A minibinder against an FHA domain-containing protein from Actinomycetota

Target sequence: MPSDVPPAPLSPREGAALLAATAEGDPFVVWRDGDGELQLLGLADRQEPLTVGRHGDLPVTWDSLVSRVHCQLVPVGSEWTVHDDGLSRNGTFVNGEKVTTRRRLRDRDALRVGGTVLQFRRPEAGSGETEVDAVAAQGQVAVTPAQHDVLRALCAPFDIARGVPPASNEDIAGALFLSVDAVKAHLRQLYARFDLTELPPHQKRDRLAREALRRGLVSTG

Starting binder, 67 residues: MTEEEKRREYRMLQRMLANEDDAYLEYRRKLAEAPDSELADLYKRKINQASTNEFLLMDMMEEVKAQ

Folding the sequences together gives this model.
Amino acid sequence: MPSDVPPAPLSPREGAALLAATAEGDPFVVWRDGDGELQLLGLADRQEPLTVGRHGDLPVTWDSLVSRVHCQLVPVGSEWTVHDDGLSRNGTFVNGEKVTTRRRLRDRDALRVGGTVLQFRRPEAGSGETEVDAVAAQGQVAVTPAQHDVLRALCAPFDIARGVPPASNEDIAGALFLSVDAVKAHLRQLYARFDLTELPPHQKRDRLAREALRRGLVSTG
Amino acid sequence: MTEEEKRREYRMLQRMLANEDDAYLEYRRKLAEAPDSELADLYKRKINQASTNEFLLMDMMEEVKAQ
């Protein structure tokens, strides 16, 4: 069963907080932290860039795929931009598109750093639709850098169309210079986080590889 | 444990995990640039140690959440 939380609906208190922030009309960022708690960071009156990262002004301390300084949110007049010009190791994404240098943020843009998704809000620039339904509970699967490497190695040979299975534990261990026991431990944790523990062992590996690809945690080639 | 104590312990473990993850990434970079096989073997051992620490810390974090 999922020890990871599926996308959770907003509690009444959380919904009220979002409505209140939206009613103020100033831009803000919203996300769920490592404990699943809804967080809001107001951007009103900010005239300095703020860093997003494990050690930033907007701290994403729980997500090991996030660099210490991963990206910056930079105000430009009344607009906000996200900058990632070589700062992050794993990239910064807006609505699924990688930020190559900088990108203007629009209301309701989804900003992804590592496995964490944050939503940028600018209600006065929006269409005037309600904002409560725009914030979904984040169901992101957090993985460590080692686990991300395990997923990449697992998927490297995987080719559904040609019938090539995901890598074996021994192949992953060899590719990453990890012990087989460490690979097994990482896979066990990954199976739990992807809610795959009830599947037969041989199905777990294939399903994990498929899910990692489907969710964009790894890419082919 | 109280909810406050659980959050405090969880944040401490997150910080320890972040340090091990940084070490993992650093030694991966060093391995890629290793000038000889002796340093490469050292960095491989450090990578494996950091990887081991990561999954142990993640297990501890799950135990705190389960309390």

The site on the target has helical parts, which include Pro145, Ala146, Asp149, His186, Arg188 and Gln189, and loop parts, comprising Thr144 and the stretch from Phe177 to Ser179. The binder meets it with two helices. All structures and binding outcomes here are computed predictions, not measurements. Each mutant carries one substitution in the binder and is compared with the parent sequence, the best design up to that point.

1. K44E greatly worsens predicted affinity for the target. In the parent sequence, Lys44 of the second helix lies against the target's Phe177, whereas the mutant cannot be placed reliably on the target. Lysine's long stem and positive charge both suit an aromatic neighbor, and glutamate may fail on either ground.

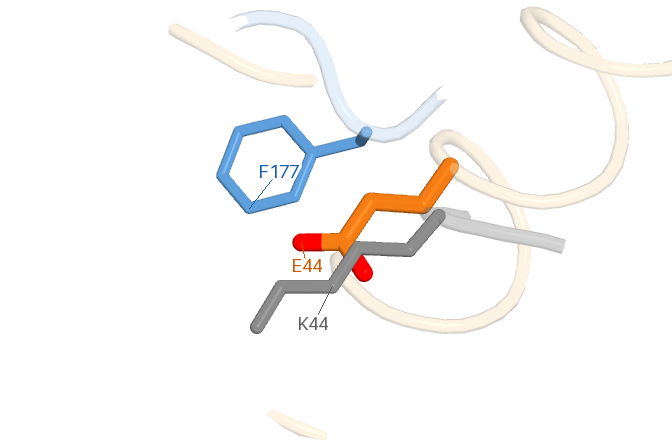
K44E beside target Phe177, with the old side chain in gray, the new one in orange and target residues in blue. The close-ups each come from a single predicted structure, whose polar contacts are dashed; the discussion ignores those that don't recur across predictions.

2. Upon S51D, the complex is predicted to form less readily. Ser51, in the second helix, hydrogen bonds to the target's His186 through both backbone and side chain. Aspartate still bonds to His186 and touches target Leu178, but loses the backbone bond. The binder shifts, and its Phe55 and Asp59 lose their bonds to target Gln189. A larger, charged group probably fits poorly here.

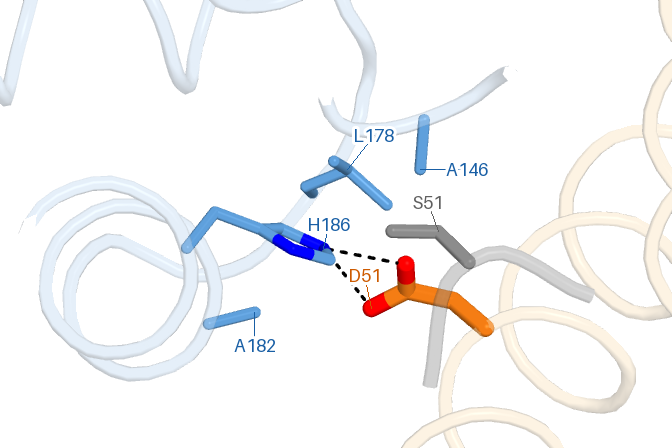
S51D among target Ala146, Leu178, Ala182 and His186.

3. The predicted effect of S51T on binding is unfavorable. Threonine rests against the target's His186 with neither of serine's hydrogen bonds, and the bonds to target Gln189 again disappear. That one added methyl group does this suggests a tight space.

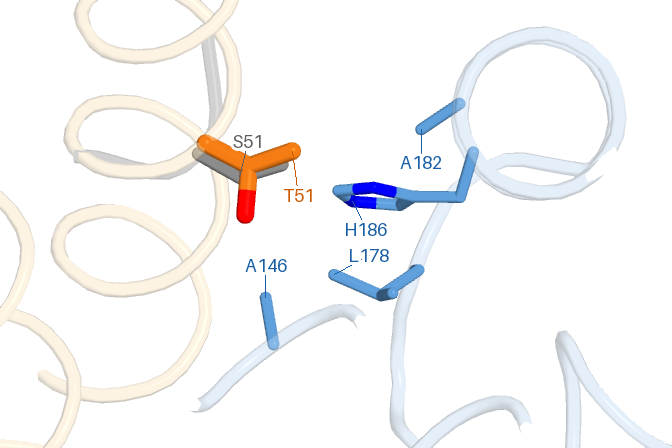
S51T with target Ala146, Leu178, Ala182 and His186.

4. E54S improves predicted affinity. Glu54, in the second helix, lies against the target's Thr144 and hydrogen bonds to it. Serine only grazes that residue, while the binder moves so that its Asp21 reaches Thr144. The shorter side chain may allow a better seating, worth more than the lost bond. This mutant becomes the parent sequence.

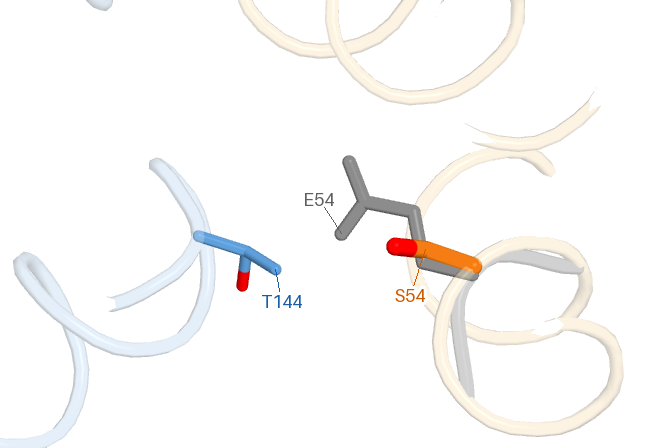
E54S next to target Thr144.

5. With R28V, the modelled complex forms far less readily. Arg28, in the first helix, makes a salt bridge with the target's Asp149, lies against target Leu176 and hydrogen bonds to its backbone. Valine, short and uncharged, makes no lasting contact, and the salt bridge from binder Asp59 to target Arg188 also breaks. Arginine's reach and charge appear to anchor the binder.

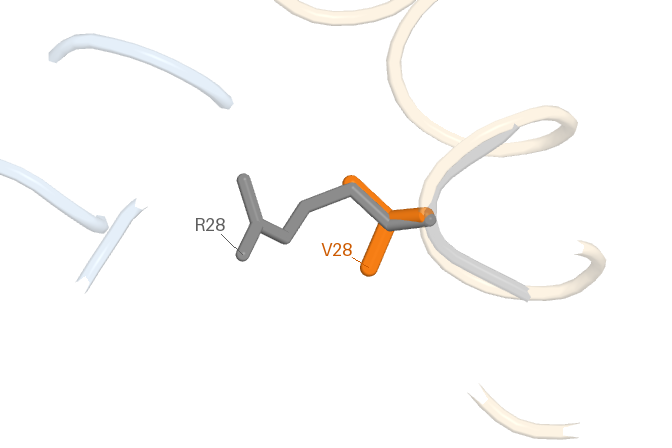
R28V, with no target residue near enough to be drawn.

6. D59E has an unfavorable effect on predicted binding. Asp59, in the second helix, pairs with the target's Arg188 and hydrogen bonds to target Gln189. Glutamate has the same charge, yet loses both interactions and merely brushes Gln189. The binder shifts, its Glu62 gaining a salt bridge with target Arg193 while its Phe55 loses several contacts. The extra methylene probably misplaces the carboxylate.

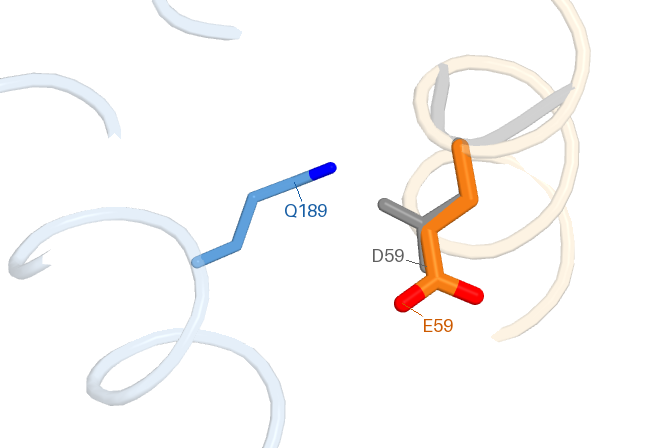
D59E near target Gln189.

7. Predicted affinity falls steeply with Y24H. Tyr24, in the first helix, covers the target's Pro145, Ala146 and Asp149 and hydrogen bonds to the last. With histidine, no dependable binding arrangement emerges. The smaller ring likely cannot both cover this patch and reach the aspartate.

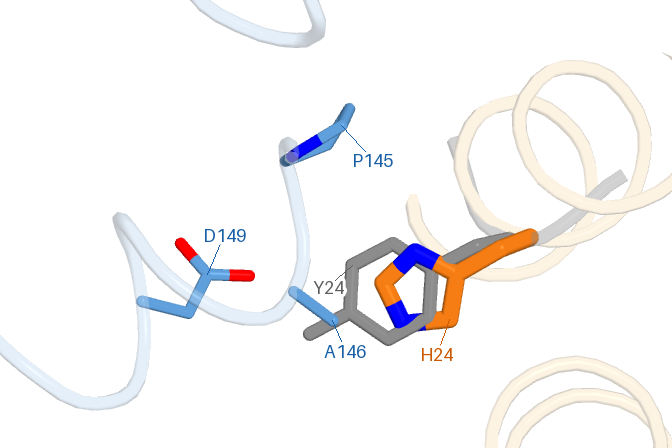
Y24H with target Pro145, Ala146 and Asp149.

8. Upon F55M, the complex is expected to form less readily. Phe55, in the second helix, rests on the target's Ala182, Ala185 and His186, and its backbone bonds to target Gln189. Methionine keeps that bond and trades Ala182 for side-chain contact with Gln189. The accompanying shift pairs binder Glu62 with target Arg193, but separates binder Asp21 from target Thr144 and binder Asp59 from target Arg188, which may account for the decline.

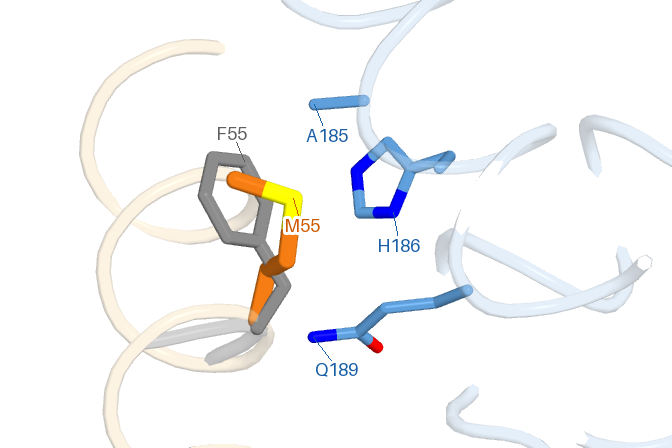
F55M against target Ala185, His186 and Gln189.

9. The computed effect of D21L on binding is unfavorable. At this first-helix position, leucine touches the target's Thr144 and Pro145, just as aspartate does. The binder shifts and picks up contacts with target Asp33, Arg54 and Trp62, outside the main site. The contacts do not explain the decline.

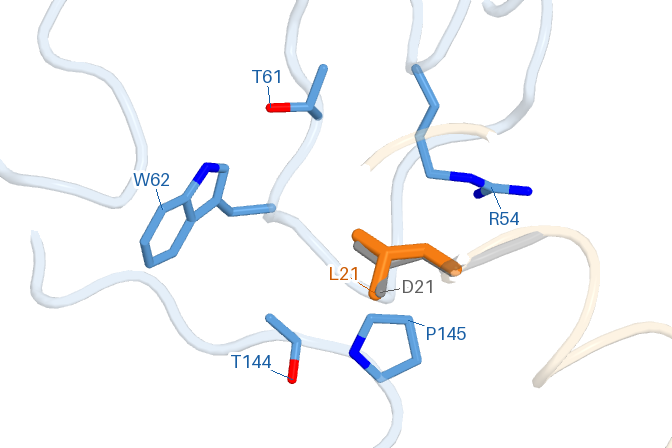
D21L with target Arg54, Thr61, Trp62, Thr144 and Pro145.

10. K44D sharply worsens predicted affinity. The contact of Lys44 with the target's Phe177 is given up, and no reliable complex is found. Both acidic replacements are shorter than lysine and opposite in charge, so the roles of length and charge remain unresolved.

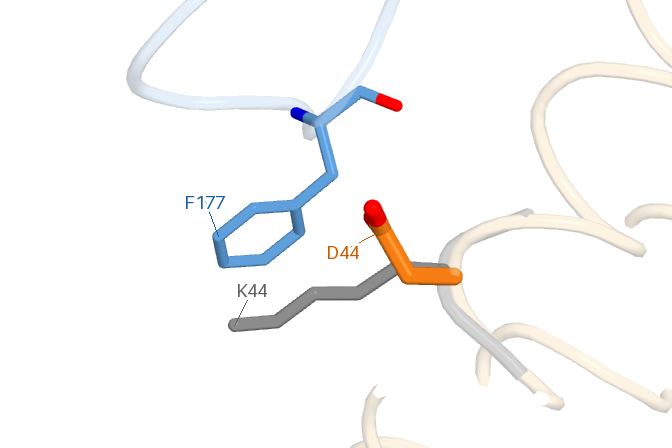
K44D beside target Phe177.

11. With F55A, the complex is predicted to form more readily. Alanine gives up the ring's contacts with the target's Ala182, Ala185 and His186 but retains the backbone bond to target Gln189, and binder Ser51 now reaches target Leu178. Removing most of the side chain, which methionine does not do, may let the helix settle more closely. The substitution joins E54S in the parent sequence.

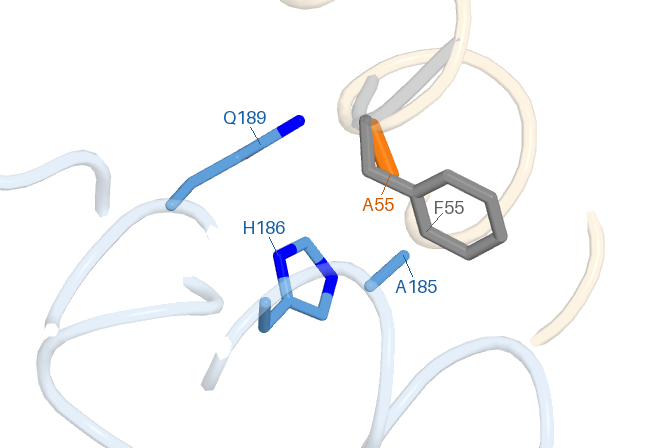
F55A facing target Ala185, His186 and Gln189.

12. Y10F has essentially no effect on predicted binding. Neither ring makes a persistent target contact from this first-helix position, so the hydroxyl appears dispensable. The parent sequence keeps tyrosine.

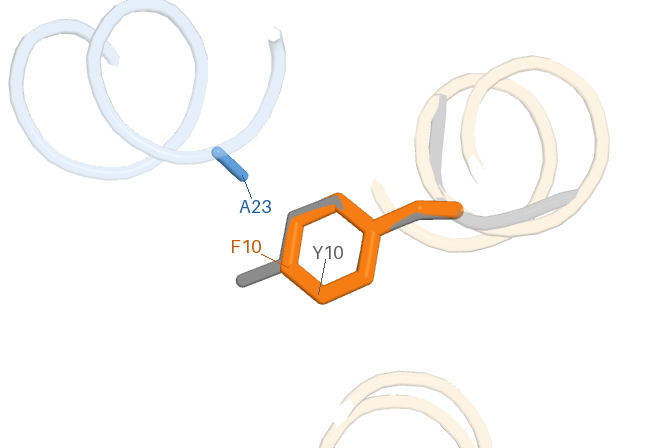
Y10F near target Ala23.

13. K65L leaves predicted affinity about where it was. Near the end of the second helix, neither lysine nor leucine engages the target steadily, which probably explains the indifference to charge. The substitution is not carried forward.

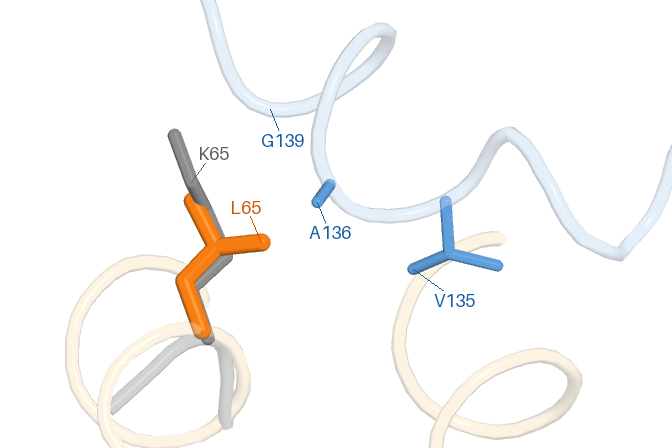
K65L near target Val135, Ala136 and Gly139.

14. Upon L25Y, the modelled complex forms less readily. Leu25, in the first helix, lies against the target's Pro145. Tyrosine keeps that contact and adds none, while the binder shifts. The bulkier ring may sit less comfortably, though the contacts show no clear cause.

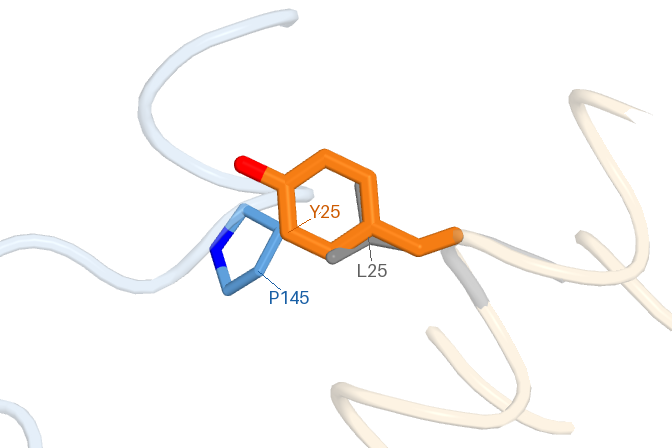
L25Y against target Pro145.

15. The predicted effect of I47F on binding is strongly unfavorable. Ile47, in the second helix, lies only lightly against the target's Leu176 and Leu178. Phenylalanine presses on Leu178, but binder Arg28 loses its hold on Leu176 and binder Ser51 leaves Leu178. New contacts with target Glu79 and Arg104 do not compensate. The ring seems to wedge the binder away from established partners.

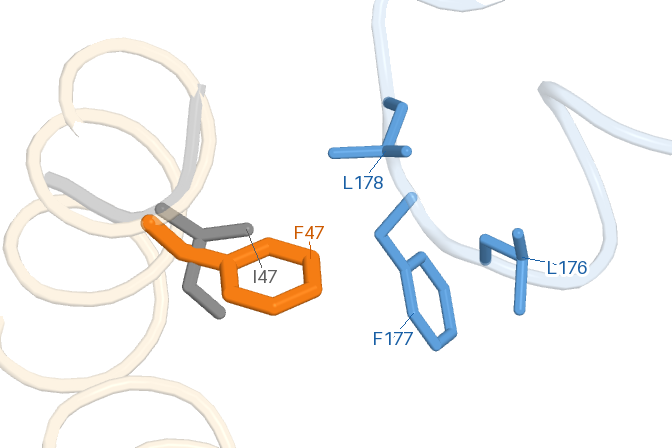
I47F beside target Leu176, Phe177 and Leu178.

16. Y24R greatly worsens predicted affinity. Arginine could in principle pair with the target's Asp149, to which Tyr24 bonds, but the mutant finds no trustworthy position on the target. Together with the histidine mutant, this suggests that target Pro145 and Ala146 need a broad ring as well as a polar tip directed at Asp149.

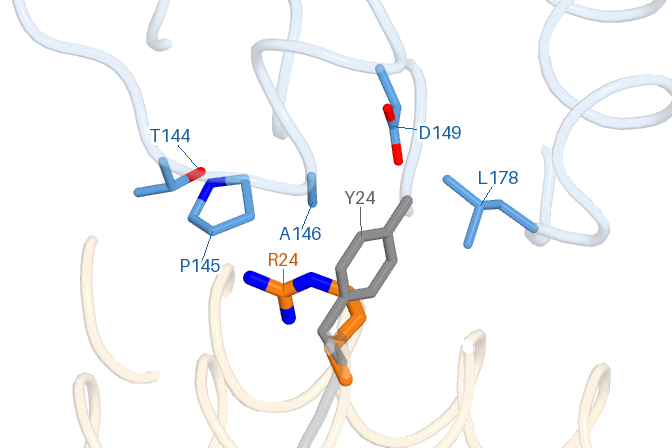
Y24R with target Thr144, Pro145, Ala146, Asp149 and Leu178.

17. With S51A, the complex is expected to form more readily. Alanine drops serine's side-chain hydrogen bond to the target's His186, but keeps the backbone bond and the contact with target Leu178. Binder Ala55 now also touches His186. Given the aspartate and threonine mutants, small size appears to matter more here than polarity. The parent sequence takes this substitution.

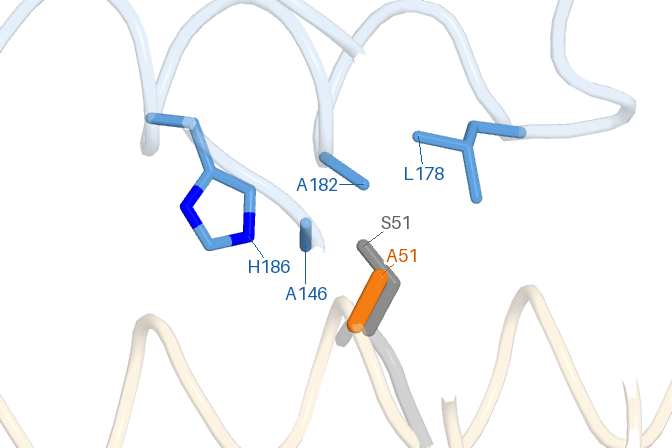
S51A among target Ala146, Leu178, Ala182 and His186.

18. A55W has an unfavorable effect on predicted binding. Tryptophan preserves alanine's contact with the target's His186 and its backbone bond to target Gln189, and adds contact with target Ala185, but the binder shifts. As with phenylalanine and methionine, bulk here probably hinders close approach.

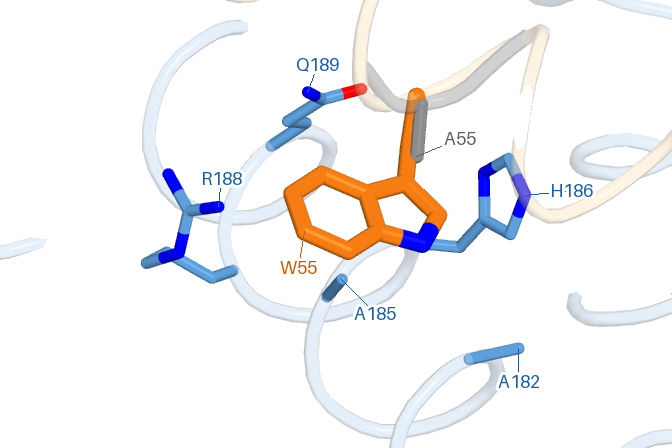
A55W with target Ala182, Ala185, His186, Arg188 and Gln189.

The best design overall is S51A/E54S/F55A. It is predicted to bind far better than the starting binder, and its interface is modelled with confidence.

Final sequence: MTEEEKRREYRMLQRMLANEDDAYLEYRRKLAEAPDSELADLYKRKINQAATNSALLMDMMEEVKAQ

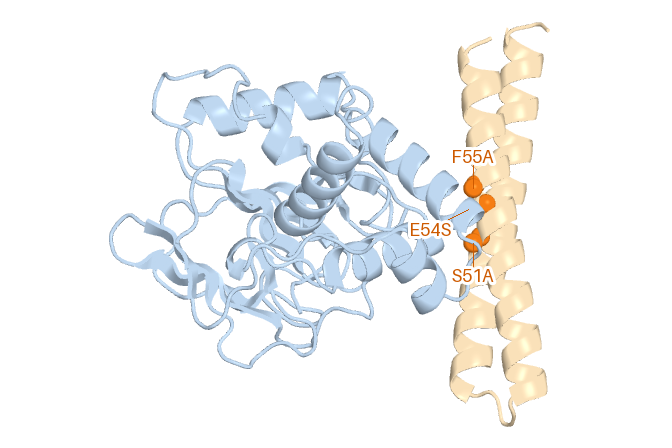
The final complex, with the target in pale blue, the binder in pale orange and side chains that differ from the start as orange spheres.

For this target, the predictions favor large, specific side chains on the binder's first helix: Tyr24 over target Pro145, Ala146 and Asp149, and Arg28 linking target Asp149 to Leu176. Beside them, Asp21 is preferred to leucine and Leu25 to tyrosine. On the second helix they favor Lys44 against target Phe177 and the short carboxylate of Asp59 against target Arg188 and Gln189. Binder Leu31, Asn48 and Met58 also contact the target, but are untested.

Between these anchors, the predictions favor small residues: serine at binder position 54, and alanine at 51 and 55, where the backbone itself bonds to target His186 and Gln189. They disfavor replacing Tyr24 or Arg28, placing an acid at 44, lengthening Asp59, and adding bulk at 47, 51 or 55, even when that bulk makes new contacts.